The target is 3-oxoacyl-[acyl-carrier-protein] synthase III from Microbacterium.

Target sequence: MTELQQPSLAAQIESALRSAPGVRSVYRSGSLVSNLIGRGAAALGLGDGDEPLVAVMRDGESASVEASIAVDGAQSTTETVRSAQIVVERVLGAAGVETSEIRLTVVHVQEP

Starting binder sequence: PRVVSQSEDNYEFRFFLQDTNDPEGNLYIEAVFPKKRPYWLYLEPYKEENGVLKPEGLYVRVPLSYNGKESLDEMAAKVTKLLDG

Predicted complex (target, then binder):
Amino acid sequence: MTELQQPSLAAQIESALRSAPGVRSVYRSGSLVSNLIGRGAAALGLGDGDEPLVAVMRDGESASVEASIAVDGAQSTTETVRSAQIVVERVLGAAGVETSEIRLTVVHVQEP
Amino acid sequence: PRVVSQSEDNYEFRFFLQDTNDPEGNLYIEAVFPKKRPYWLYLEPYKEENGVLKPEGLYVRVPLSYNGKESLDEMAAKVTKLLDG
């Protein structure tokens, strides 16, 4: 029996971030990188591209989110990070989850 | 953004900026540069409602190239340039 699965909240947020105005790329968040370092480099060799890039930390009916992004240097960084905030809150809200905090790391600002 | 205030202590440069792209004029950004490595700019937006600044629940860090010897004014210029695009 083929199970029909919805993407995880982390995967949904990653997809929404990739589509947000001014966001060029989504990178693995720092907390997820720290976990991989603790498990060793061999865990990276198991990757098939399904591991989440966005960290979602649920606490009851709320969640906090950590993501790392590259942004378009031709646009205001402030406007871009607010667009990212909006899409994260939208994804969580559609799932009935209140956004408590969003932590974004801008890993670089790409020149046009 | 427009620098509204700036200060410096032993551990960080701190700026409070008004977001000039906001048509309502209610959005502000607290920008913090630690003097210790790694070299990150930390941003926290606030919204003014009824004379009170409330944080938006968004915390952003941005890499900004600096060597730790820049003056407060030089750092303020770097923040403004980065945020303006």

All structures here are models, and every effect on binding is a computed estimate that no experiment has tested.

## Variant 1: N21H and L58E

Problem: Binder loop residue N21 grazes target E79, while L58, on strand 6, rests against target Q85, I102 and L104. How does the starting design respond to N21H with L58E?

Solution: The variant ranks far worse, so the start remains the working design. No reliable bound arrangement emerges. A charge beside nonpolar I102 and L104 is a plausible cause, though N21H may contribute.

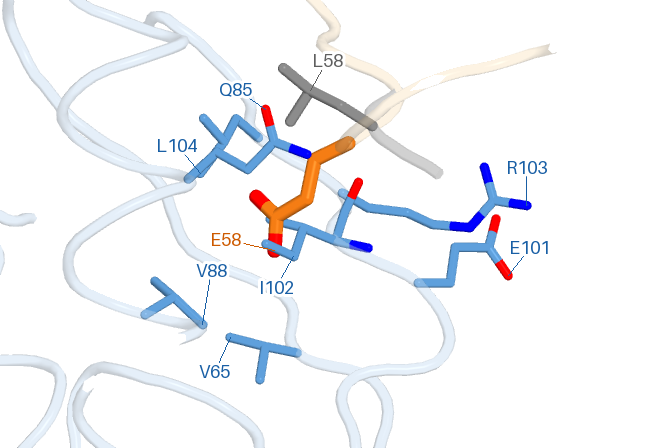
L58E, overlaid on the earlier pose near target Q85, I102 and L104, with the old side chain gray, the new one orange and target residues blue. Only one of the repeated predictions is pictured each time, with dashes for its possible hydrogen bonds; the description keeps to bonds found in a majority of the models.

## Variant 2: L27D

Problem: L27, on binder strand 3, lies against target R82. What does L27D do?

Solution: Predicted affinity rises sharply, and this becomes the working design. D27 forms a salt bridge with R82. Leucine offers only nonpolar contact, so the gain probably comes from pairing the arginine's positive charge with a carboxylate.

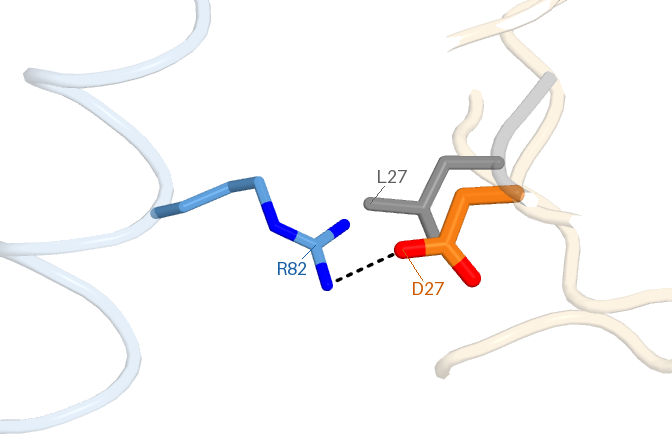
L27D beside target R82.

## Variant 3: P63A

Problem: P63, on binder strand 6, touches target V106. How does P63A compare with the working design?

Solution: It scores far below and is dropped. A63 makes a backbone hydrogen bond with V106 and contacts target V107, so the contacts do not explain the loss. Proline's ring may hold the strand in a useful shape that alanine cannot enforce.

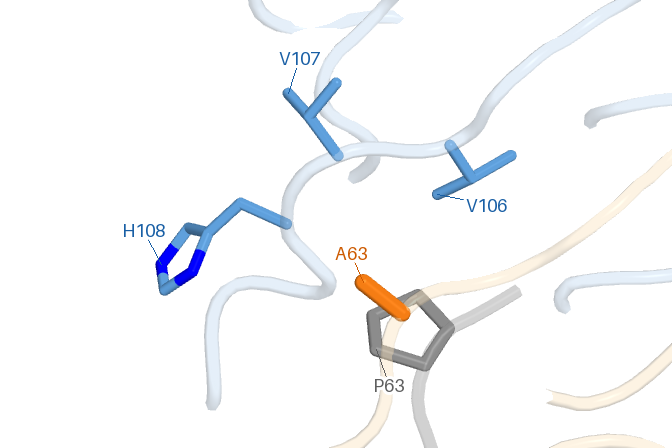
P63A near target V106, V107 and H108.

## Variant 4: L17Q and P63A

Problem: L17, on binder strand 2, skims target T78, and P63 meets target V106. What happens when L17Q accompanies P63A?

Solution: This is a much poorer predicted binder, and the complex cannot be modeled with confidence. P63A is already costly alone, and the polar glutamine evidently brings no rescue. Neither replacement is kept.

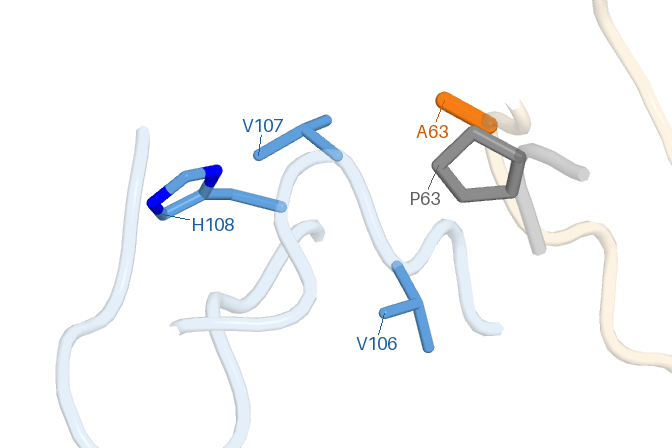
P63A, from the paired variant, with target V106, V107 and H108.

## Variant 5: V60G and P63S

Problem: On binder strand 6, V60 sits against target V81 and L104, and P63 against target V106. What follows from V60G with P63S?

Solution: The pair is predicted to weaken binding greatly and is discarded. The binder's placement becomes uncertain. Glycine removes a nonpolar side chain and serine removes proline's constraint, so either could loosen the strand.

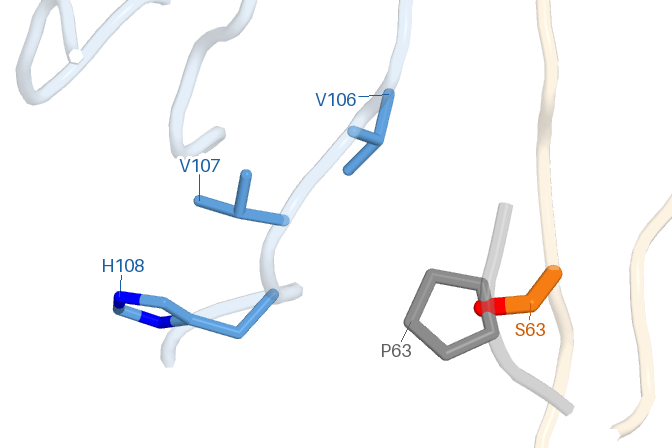
P63S, overlaid on the earlier pose near target V106, V107 and H108.

## Variant 6: G57V

Problem: G57, in the binder loop just before strand 6, shares a backbone hydrogen bond with target I102. How does G57V fare?

Solution: It ranks worse, so glycine stays. V57 keeps the bond and adds contact with target S100 and I102. Since added contact does not account for a decline, the loop may need a backbone shape that is easier for glycine than for branched valine.

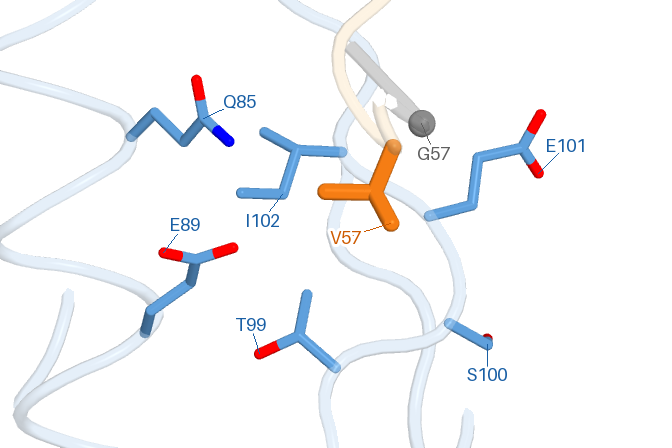
G57V near target S100, E101 and I102.

## Variant 7: L58A

Problem: Binder L58 reaches target Q85, I102 and L104. What is the effect of L58A?

Solution: Predicted affinity falls steeply, and leucine is retained. A58 still touches I102 and L104 but no longer reaches Q85. Its neighbors suffer too: binder E56 loses its salt bridge to target R82, G57 its backbone bond to I102, and Y59 its contact with target R103. Leucine's bulk appears to seat this whole stretch.

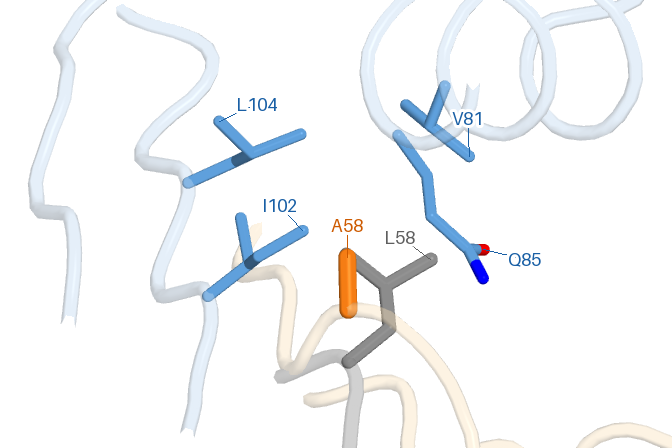
L58A among target V81, Q85, I102 and L104.

## Variant 8: L58I and R61F

Problem: Binder L58 contacts target Q85, I102 and L104. Further along strand 6, R61 makes backbone hydrogen bonds with target L104 and V106, and both touches and hydrogen-bonds to target T105. How does L58I with R61F perform?

Solution: The variant scores far below the working design and is set aside. I58 loses L104. F61 preserves the backbone bonds but trades T105 for target L36 and I37. The differently branched isoleucine may fit poorly, or the aromatic ring may disturb the interface; this pair cannot tell us which.

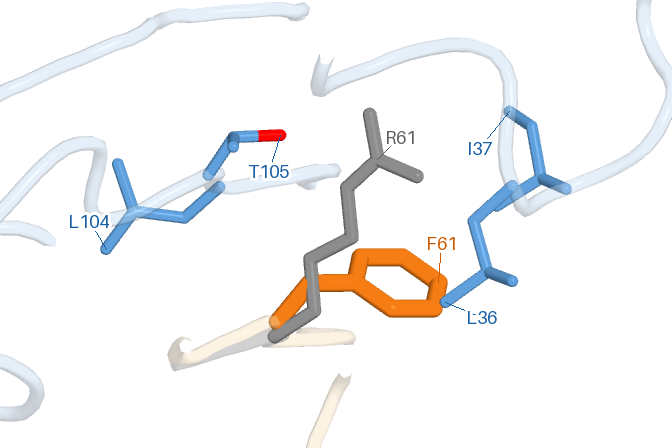
R61F with target L36, I37, L104 and T105.

## Variant 9: V60I and D84L

Problem: Binder V60 nestles against target V81 and L104, while D84, on the binder's helix, only brushes target S76. What do V60I and D84L do together?

Solution: The ranking is about the same, and the working design stands. I60 keeps valine's partners, and L84 makes only glancing contact with target S76 and T78. Position 60 seems to tolerate a slightly larger nonpolar side chain, while 84 is probably too peripheral to matter much.

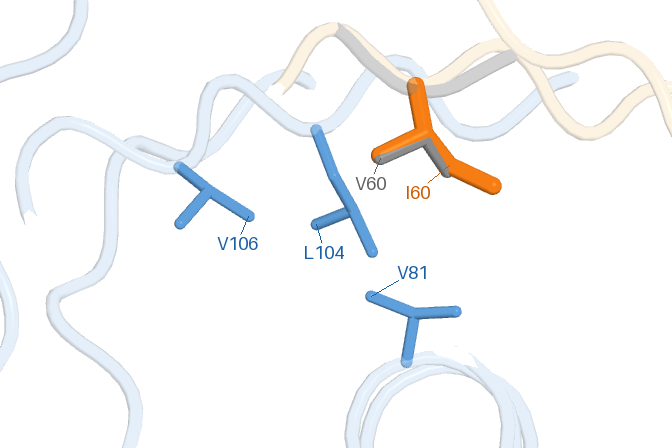
V60I beside target V81, L104 and V106.

## Variant 10: E56S

Problem: Binder loop residue E56 forms a salt bridge with target R82. What comes of E56S?

Solution: Predicted affinity holds roughly steady, and the replacement is not adopted. The salt bridge gives way to a hydrogen bond involving the backbone, between S56 and target Q85. That bond may compensate, or the bridge may add little while binder D27 is available to pair with R82.

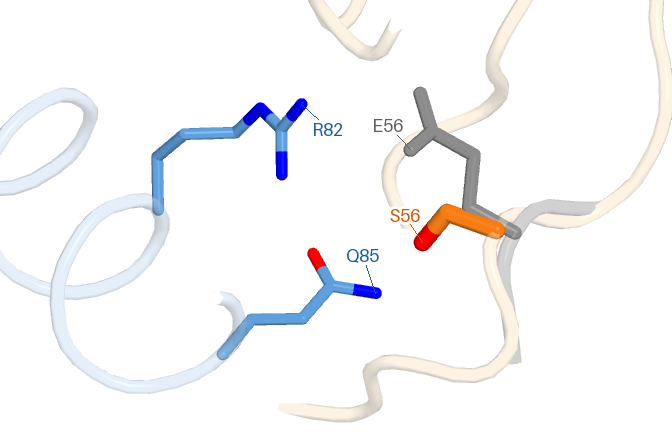
E56S near target R82 and Q85.

## Variant 11: E56Q

Problem: E56Q keeps the approximate size of the binder glutamate that pairs with target R82 but removes its charge. Where does it rank?

Solution: It is about level with the working design, which keeps E56. Q56 only grazes target Q85. With neither the salt bridge nor serine's hydrogen bond present, the simplest inference is that the charge at 56 is dispensable in this background.

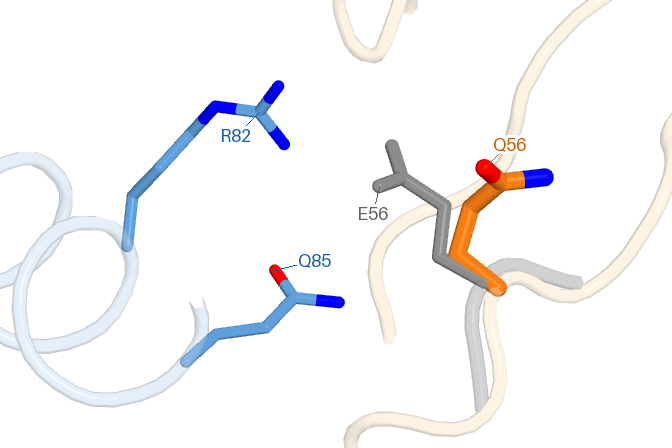
E56Q near target R82 and Q85.

## Variant 12: R37P and W40Y

Problem: Binder loop residue R37 has no consistent contact with the target, and W40, on strand 4, leans on target T105. What results from R37P with W40Y?

Solution: The variant ranks far worse and is not kept. Modeling yields no dependable complex. Proline could distort the loop, or the smaller tyrosine could cover T105 less well, but neither replacement is tested alone.

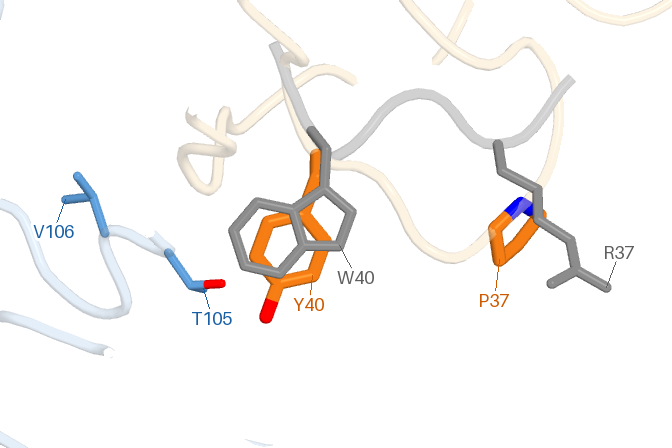
W40Y and R37P, shown with target T105 and V106.

## Variant 13: P63K and L82F

Problem: Binder P63 touches target V106. Binder helix residue L82 lies against target T77 and V109 and hydrogen-bonds to T77 through the backbone. How does P63K with L82F compare?

Solution: Predicted binding is much weaker, so both are dropped. K63 scarcely reaches V106. F82 contacts T77, V106 and V109 but loses the hydrogen bonding, while binder P45 gains contact with target R82. The result fits the other losses of P63, although the lost bonds to T77 could also matter.

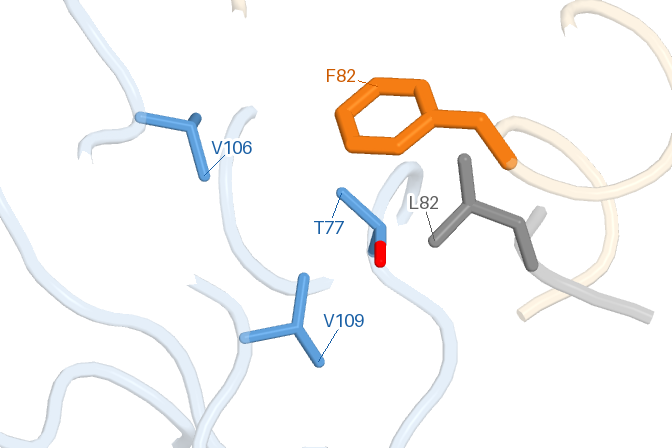
L82F among target T77, V106 and V109.

## Variant 14: L58T and R61L

Problem: Binder L58 meets target Q85, I102 and L104, and R61 engages target L104, T105 and V106. What happens with L58T and R61L?

Solution: The result is a far poorer predicted binder with no trustworthy docked position, and the working design is unchanged. Threonine is smaller and more polar than leucine, so it may fill the site inadequately, as alanine seems to. The share due to R61L is unknown.

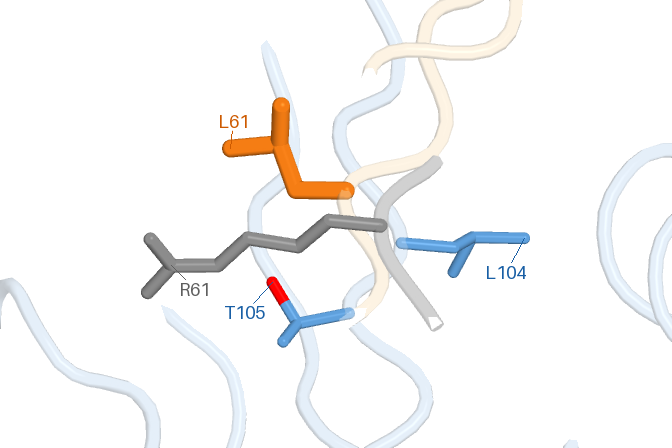
R61L beside target L104 and T105.

## Variant 15: F16L and P45F

Problem: F16, on binder strand 2, makes no lasting target contact, and P45, on strand 4, lightly touches target R82. What is the effect of F16L with P45F?

Solution: The pair is predicted to strengthen binding, and both replacements enter the working design. L16 stays clear of the target, while F45 settles against target V81 and R82. An aromatic ring suits both a valine and the long side chain of an arginine, making P45F the likelier contributor, though F16L could act indirectly.

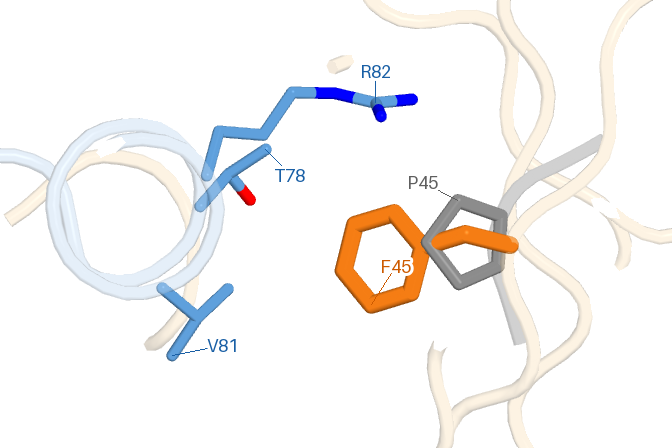
P45F near target T78, V81 and R82.

## Variant 16: R61D

Problem: Binder R61 bonds through its backbone to target L104 and V106, and has both contact and a hydrogen bond with target T105. What does reversing its charge with R61D do?

Solution: Predicted affinity is essentially unchanged, and R61 stays. D61 loses the hydrogen bond to T105 but still touches it and keeps the backbone bonds. The position seems to serve mainly through its backbone. This shifts suspicion in variants 8 and 14 toward position 58, without clearing the nonpolar replacements at 61.

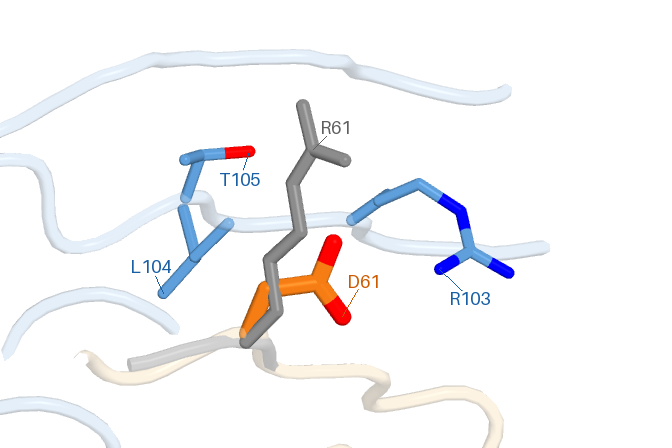
R61D with target R103, L104 and T105.

## Variant 17: F45I

Problem: Binder F45 covers part of target V81 and R82. How does F45I fare?

Solution: It scores below the working design, so phenylalanine remains. I45 has no persistent target contact, and a new hydrogen bond from binder E56 to target Q85 does not make up the difference. Because L16 is present in both designs, this isolates position 45 and suggests that the ring's reach matters beyond nonpolar character alone.

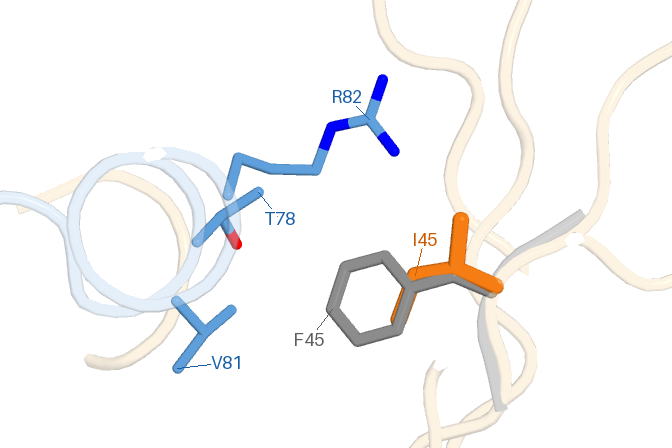
F45I near target T78, V81 and R82.

## Variant 18: V60E

Problem: Binder V60 rests on target V81 and L104. What follows from V60E?

Solution: Predicted affinity drops sharply, and the variant is rejected. E60 touches V81 and target V106 but leaves L104. Binder L58 also loses L104, and binder L83 loses its backbone bond to target T78. A carboxylate in this nonpolar patch probably pays to shed water and displaces nearby contacts.

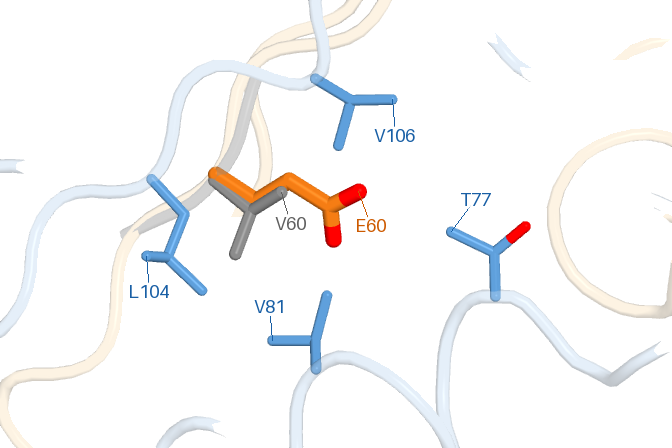
V60E among target T77, V81, L104 and V106.

## What the target wants

The best design is variant 15, which carries F16L, L27D and P45F. It ranks far better than the start, and its interface is predicted with confidence.

Final binder sequence: PRVVSQSEDNYEFRFLLQDTNDPEGNDYIEAVFPKKRPYWLYLEFYKEENGVLKPEGLYVRVPLSYNGKESLDEMAAKVTKLLDG

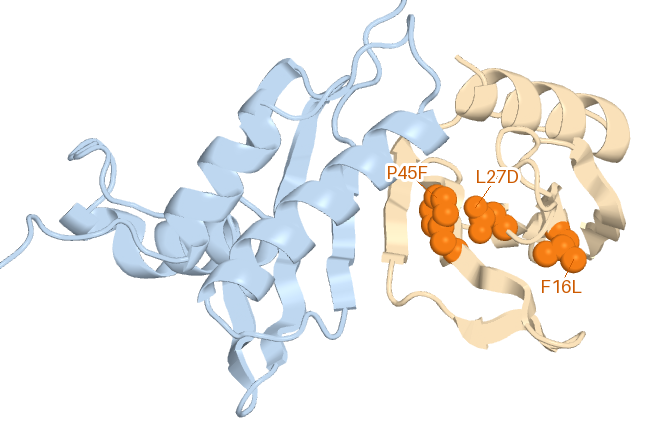
The whole final complex, with the target pale blue, the binder pale orange and side chains that differ from the start as orange spheres.

The predictions favor a binder that pairs with the target's strand, with binder G57, Y59 and R61 making backbone hydrogen bonds to target I102, L104 and V106. Nonpolar side chains support that pairing: leucine at 58 against target Q85, I102 and L104, and valine, or apparently isoleucine, at 60 against target V81 and L104. Glycine at 57 and proline at 63 are preferred, perhaps for the backbone shapes they allow.

On the target's helix, the predictions favor aspartate at binder position 27 to pair with R82, and phenylalanine at 45 to cover V81 and R82. The final model also has binder W40 against target T105, and binder L82 and L83 hydrogen-bonding to target S76 through T78, though no variant isolates their value. The charges at binder positions 56 and 61 appear optional.

The predictions argue against shrinking L58, putting a negative charge at 60, placing valine at 57, replacing P63 or exchanging F45 for isoleucine. Extra contacts alone do not ensure better predicted binding; the favored side chains match the target's local chemistry while leaving the strand pairing intact.